Reading a nanobody interface on very short patch repair endonuclease

The target is very short patch repair endonuclease, from Pseudomonadota: MARIKAKEHVSPERSAQMALVKGKNTKPELRVRRALHAAGFRYRLHDKSLPGHPDIVFRSRKTVIFVHGCFWHRHSDPNCKLARLPKSRLEFWEPKLDANAARDRRNKALLEEAGWKVITIWECQTTPSTIQSTIANTKKQLEYITSNNDASKTPSV

The starting binder is a 123-residue nanobody: QLQLVESGGGLVQPGGSLRLSCEASGFTISDYNMGWYRQAPGKQRELVAFIFSSGETMYADSVKGRFTISRDNAKNTVYLQMNSLRPEDTAIYYCAKLLSEFGNPFFEDFQYWGKGTPVTVSS

The site includes an aromatic patch formed by target Phe71, Trp72, Phe92 and Trp93, bordered by the charged Arg89, Lys96 and Glu123. The nanobody meets it mainly through its CDR2 and CDR3 loops. Numbering is sequential along each chain, with no antibody scheme.

Every structure and outcome here comes from prediction, and none has been measured. Each mutant is built on the baseline, the best design so far, and compared with it.

Glu108 to Asp, in CDR3, versus the starting baseline: a large predicted advantage to the mutant. The shorter acid gives up contact with target Leu82 and sits near the like-charged target Glu123, which hardly explains a gain. The benefit may lie in CDR2, where Glu56 now touches target Phe92 and Met58 reaches target Arg89. Asp108 joins the baseline.

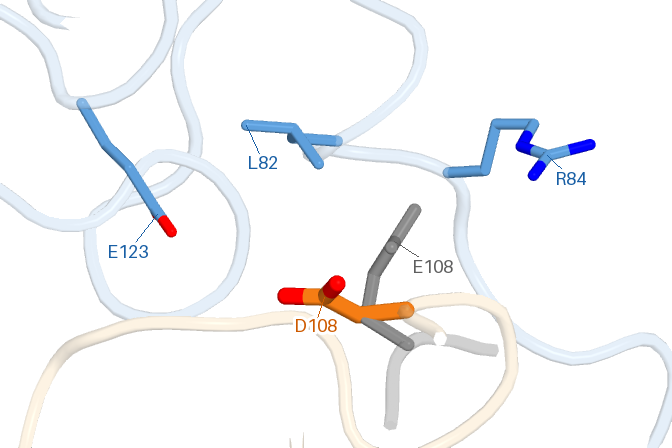
Glu108 to Asp, with the old side chain gray, the new one orange, and target Leu82, Arg84 and Glu123 blue. In every panel, a dashed line is a polar contact in that particular model; the text counts only contacts that most of the models share.

Modelling Asn33 to Asp, in CDR1, suggests much poorer binding. Both side chains only graze target Trp72, but the pose moves and binder Phe52 loses target Lys96. A charge may be costly so close to the aromatic patch. Asn33 stays.

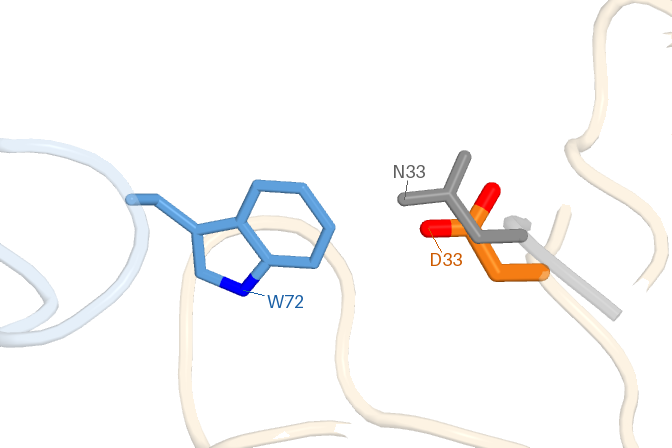
Asn33 to Asp beside target Trp72.

With Phe52 to Leu, in CDR2, predicted binding goes down. The ring rests against target Trp72, Phe92, Trp93 and Lys96, whereas leucine misses Trp93 and only brushes the others. The binder shifts, and its Glu101 loses a backbone hydrogen bond to target Gly69. Leucine probably lacks the broad face this spot needs.

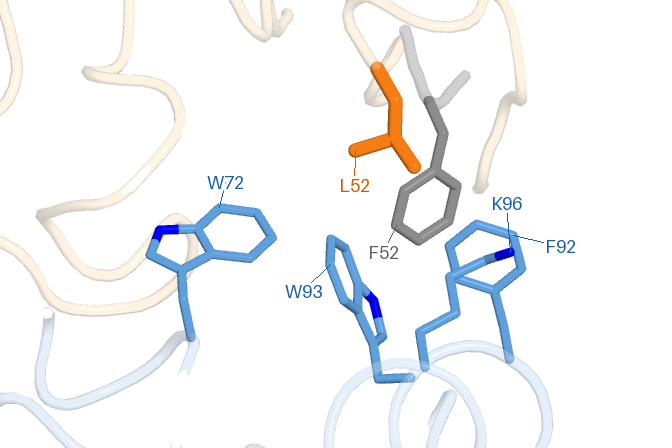
Phe52 to Leu with target Trp72, Phe92, Trp93 and Lys96.

Met58 to Leu in CDR2, with Phe106 to Trp in CDR3, is expected to make a far worse binder. In the baseline, methionine lies against target Arg89, Phe92 and Trp93, and phenylalanine against target Phe71, Pro86 and Trp93. The mutant cannot be placed reliably. Either leucine's branching or tryptophan's bulk could be responsible, and neither swap is kept.

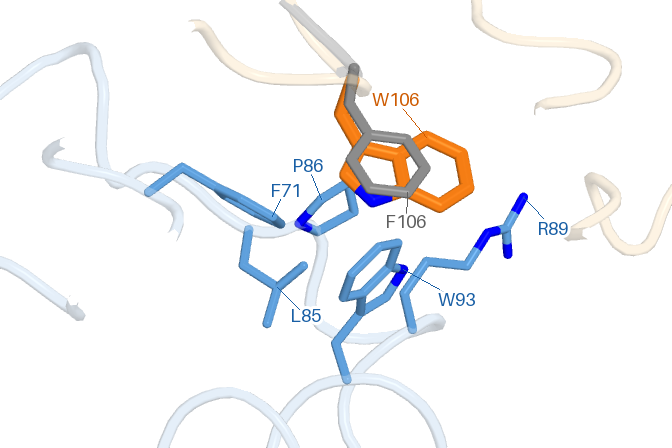
Phe106 to Trp with target Phe71, Leu85, Pro86, Arg89 and Trp93.

Pro105 to Phe, in CDR3, versus the baseline: a large predicted advantage to the baseline. Proline nestles against target Phe71 and Trp72, and no dependable pose emerges after the swap. Phenylalanine may both crowd those rings and loosen a loop shape that proline holds.

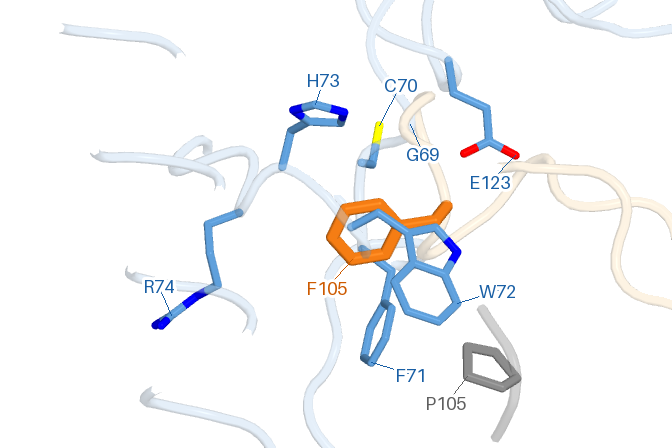
Pro105 to Phe, laid onto the baseline pose, near target Phe71, Trp72 and His73.

Modelling Phe110 to Ser with Tyr112 to Leu, both in CDR3, suggests better binding. Serine keeps the ring's contact with target Lys24, while leucine only skims target Asn25, where tyrosine had packed. Binder Asp108 also picks up target Leu82. Neither ring seems necessary here, though the credit cannot be divided. Both swaps enter the baseline.

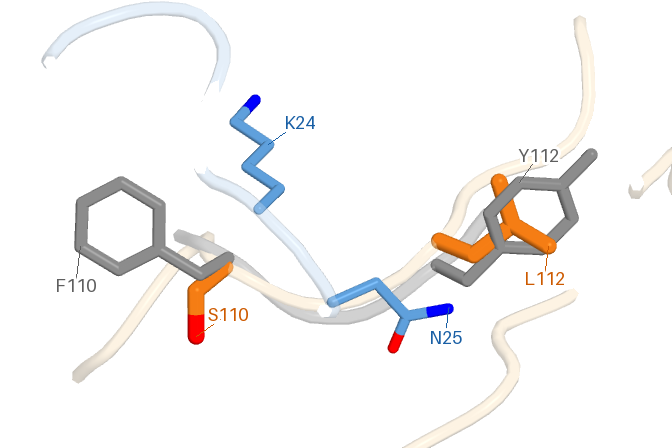
Phe110 to Ser and Tyr112 to Leu beside target Lys24 and Asn25.

With Phe106 to Asp, predicted binding drops steeply. The ring had sat against target Phe71, Pro86 and Trp93, and the mutant's placement is uncertain. A small carboxylate that prefers water is presumably a poor partner for that nonpolar surface, so Phe106 stays.

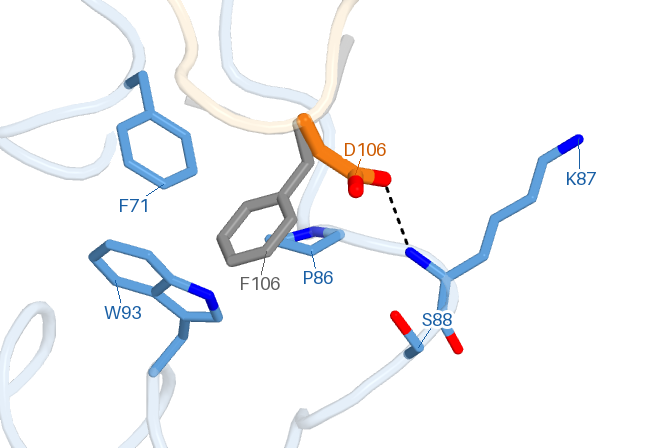
Phe106 to Asp near target Phe71, Pro86 and Trp93.

Phe102 to Ile with Ser110 to Gln, both in CDR3, is expected to make a much worse binder. Phe102 contacts target Pro28, Val67, His68, Gly69 and Glu123, with a backbone hydrogen bond to target Trp72. In a shifted pose, isoleucine touches only target Thr26, Pro28 and Glu123, and glutamine lets go of target Lys24. Binder Phe107 gains target Leu85, but binder Asp61 and Asp108 lose their packing against target Arg89 and Leu82, respectively. Either swap could contribute, and both are dropped.

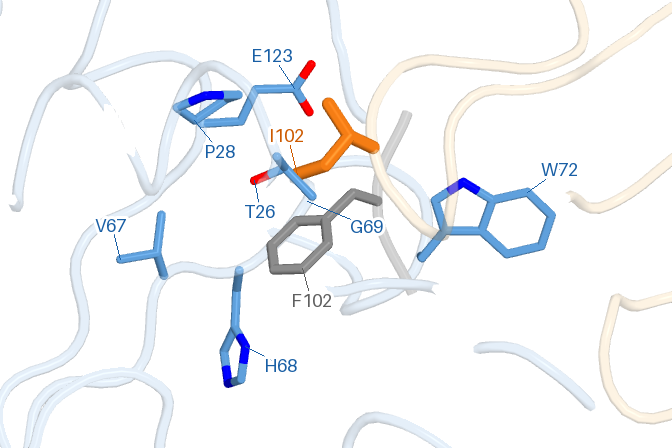
Phe102 to Ile with target Thr26, Pro28, Val67, His68, Gly69, Trp72 and Glu123.

Phe52 to Trp versus the baseline: the prediction strongly favors the baseline. Phenylalanine's fit against target Trp72, Phe92, Trp93 and Lys96 gives way to an unreliable pose. Being aromatic is apparently not enough, and the larger ring may not fit.

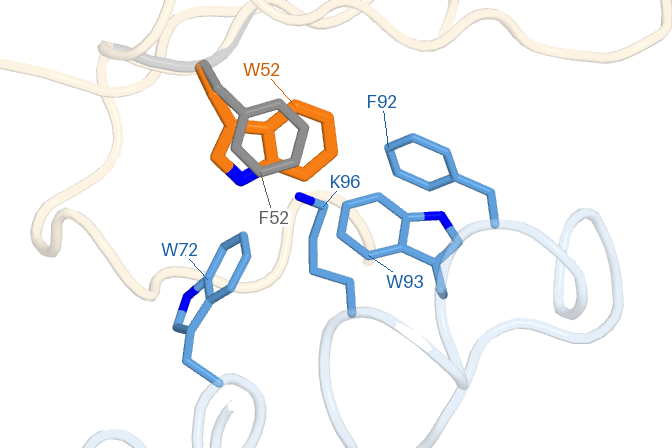
Phe52 to Trp, laid onto the baseline pose, with target Trp72, Phe92, Trp93 and Lys96.

Modelling Asn104 to Leu with Phe107 to Val, both in CDR3, suggests far poorer binding. Asn104 touches target Phe71 and hydrogen bonds to the backbone of target Leu82 and Arg84, while Phe107 lies along target Arg84 and Pro86. The mutant has no convincing placement. Leucine's side chain cannot make those bonds and valine has less reach, so either loss could matter.

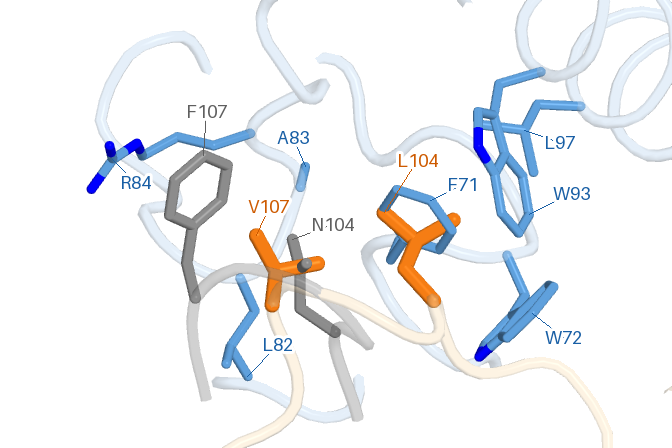
Asn104 to Leu and Phe107 to Val, laid onto the baseline pose, near target Phe71, Leu82 and Arg84.

With Phe52 to Leu again, now on the baseline carrying Ser110 and Leu112, predicted binding falls sharply. Leucine holds none of the ring's contacts steadily, and the pose moves. Binder Glu56, Met58 and Asp108 lose target Phe92, Arg89 and Leu82, respectively, while binder Asp61 approaches the like-charged target Glu91. The ring seems to help seat the whole nanobody.

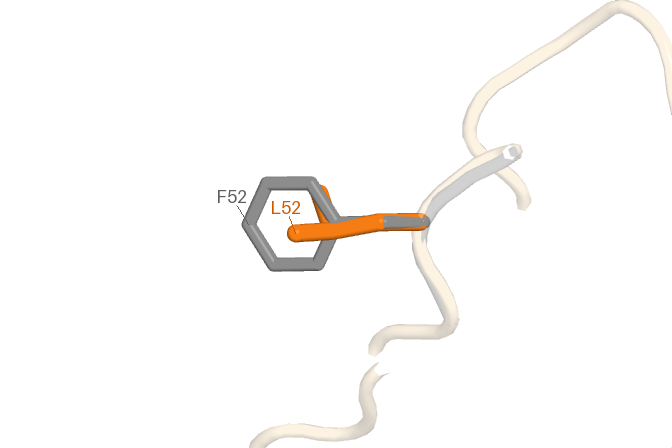
Phe52 to Leu, with the old binder laid onto the new pose and no target residue close enough to draw.

Phe52 to Ala is expected to make a far worse binder. A methyl group cannot span target Trp72, Phe92, Trp93 and Lys96 as the ring does, and no trustworthy pose results. Since smaller and larger replacements both fare badly, this position probably needs a close match in shape.

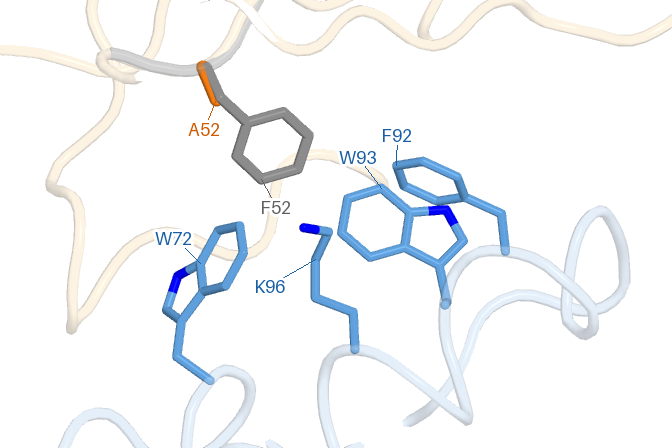
Phe52 to Ala, laid onto the baseline pose, with target Trp72, Phe92, Trp93 and Lys96.

Ser110 to Lys versus the baseline: a large computed advantage to the baseline. Serine touches target Lys24, while lysine finds no lasting partner. Repulsion between the lysines is plausible, although neutral glutamine also lost this contact in its double mutant, so charge may be only part of the story.

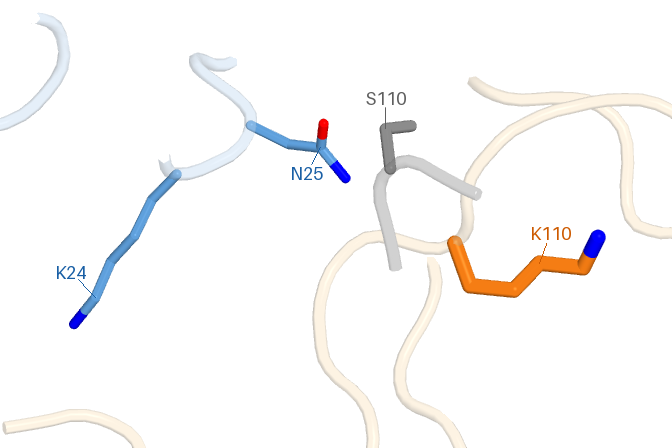
Ser110 to Lys beside target Lys24 and Asn25.

Modelling Asn104 to Tyr suggests much poorer binding. The small amide had bonded to the backbone of target Leu82 and Arg84, and with tyrosine the pose becomes uncertain. Its hydroxyl can hydrogen bond too, but probably sits too far out on a bulky ring to substitute.

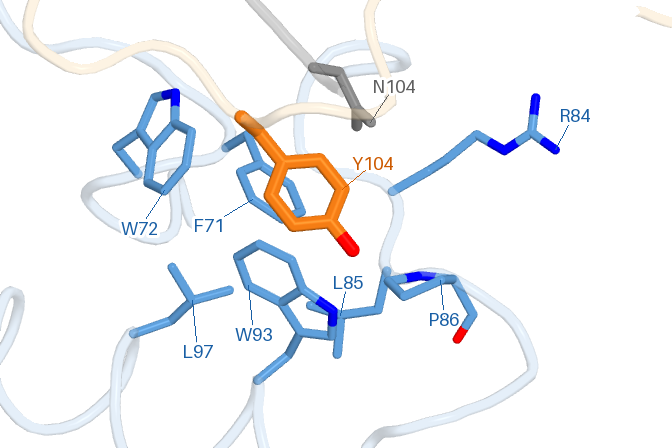
Asn104 to Tyr, laid onto the baseline pose, near target Phe71, Trp72, Arg84 and Trp93.

With Asn104 to Met, predicted binding goes far down. This mutant also lacks a reliable pose. Methionine is flexible and could in principle lie against target Phe71, but it cannot replace the amide's bonds to the target backbone. Losing those would fit every swap tried here, and Asn104 stays.

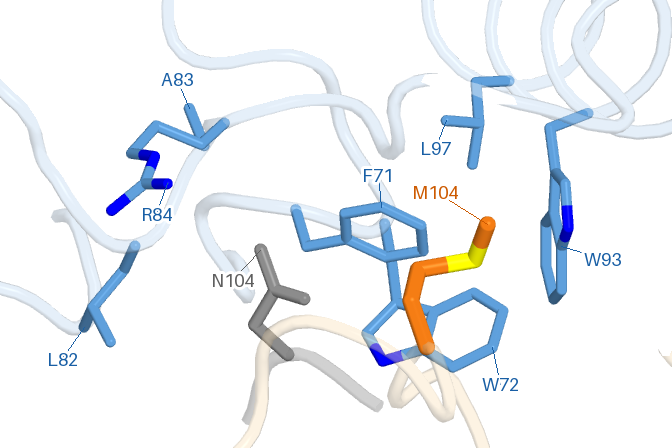
Asn104 to Met, laid onto the baseline pose, near target Phe71, Leu82 and Arg84.

Tyr59 to Arg in CDR2, with Leu112 to Ile in CDR3, is expected to be roughly neutral. Position 59 keeps its backbone hydrogen bond to target Arg89, which may explain its tolerance, and isoleucine grazes target Asn25 as leucine does. Binder Lys64 is no longer near the like-charged target Arg89, without evident benefit. The baseline is unchanged.

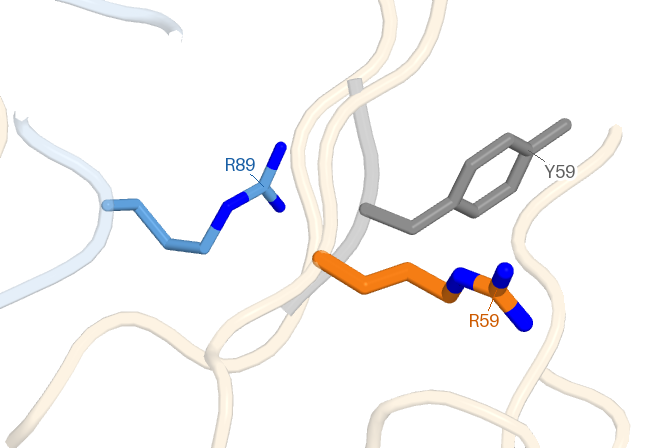
Tyr59 to Arg beside target Arg89.

Phe102 to Met versus the baseline: a wide predicted margin for the baseline. The ring had fitted against target Pro28, Val67, His68, Gly69 and Glu123, while the mutant cannot be placed with confidence. Like isoleucine, methionine is hydrophobic but has no flat ring, which suggests that shape matters here.

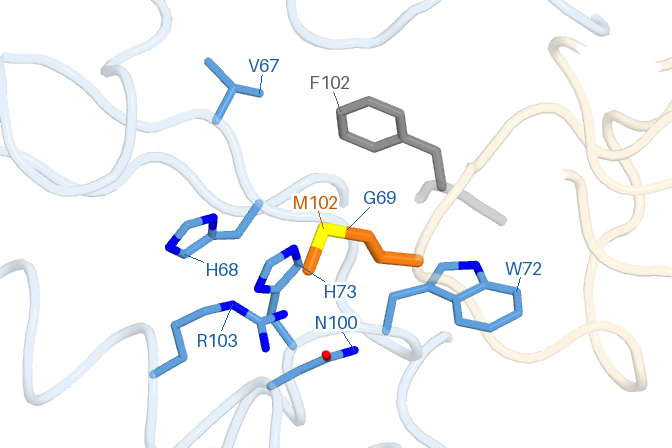
Phe102 to Met, laid onto the baseline pose, near target Val67, His68, Gly69 and Trp72.

Modelling Leu99 to His, in CDR3, suggests better binding. Leucine only brushes the target from Asn25 to Pro28, whereas histidine settles against target Lys27, although binder Asp108 loses target Leu82. A polar ring may suit this largely polar stretch better. His99 is kept.

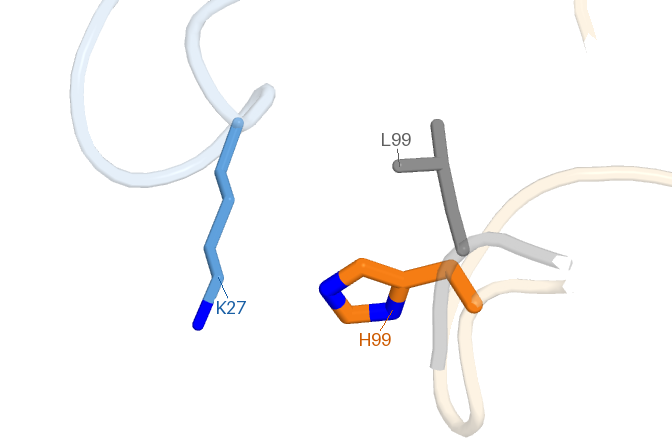
Leu99 to His beside target Lys27, with the old binder laid onto the new pose.

The best design of the series carries His99, Asp108, Ser110 and Leu112. It has a confidently modelled interface and is predicted to bind far better than the start.

Its sequence is: QLQLVESGGGLVQPGGSLRLSCEASGFTISDYNMGWYRQAPGKQRELVAFIFSSGETMYADSVKGRFTISRDNAKNTVYLQMNSLRPEDTAIYYCAKLHSEFGNPFFDDSQLWGKGTPVTVSS

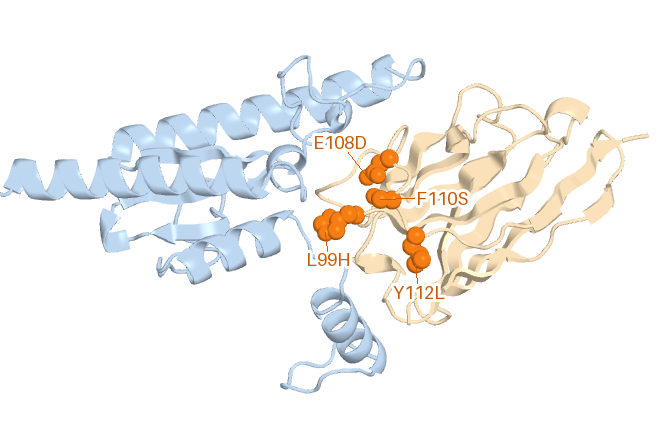
The final complex, with the target pale blue, the binder pale orange and the side chains that differ from the start as orange spheres.

The predictions favor a binder that fits the target's aromatic patch closely. That means phenylalanine at binder positions 52 and 102, proline at 105, and asparagine at 104 to bond with the target backbone. Binder Phe106 is also worth keeping, as are Met58 and Phe107, though those two were changed only in pairs.

The room for change lies around that core, where the predictions favor histidine at binder position 99, aspartate at 108, and serine at 110 together with leucine at 112. They argue against resizing the core side chains, placing an acid at binder position 33 or 106, or setting a lysine at 110 beside target Lys24.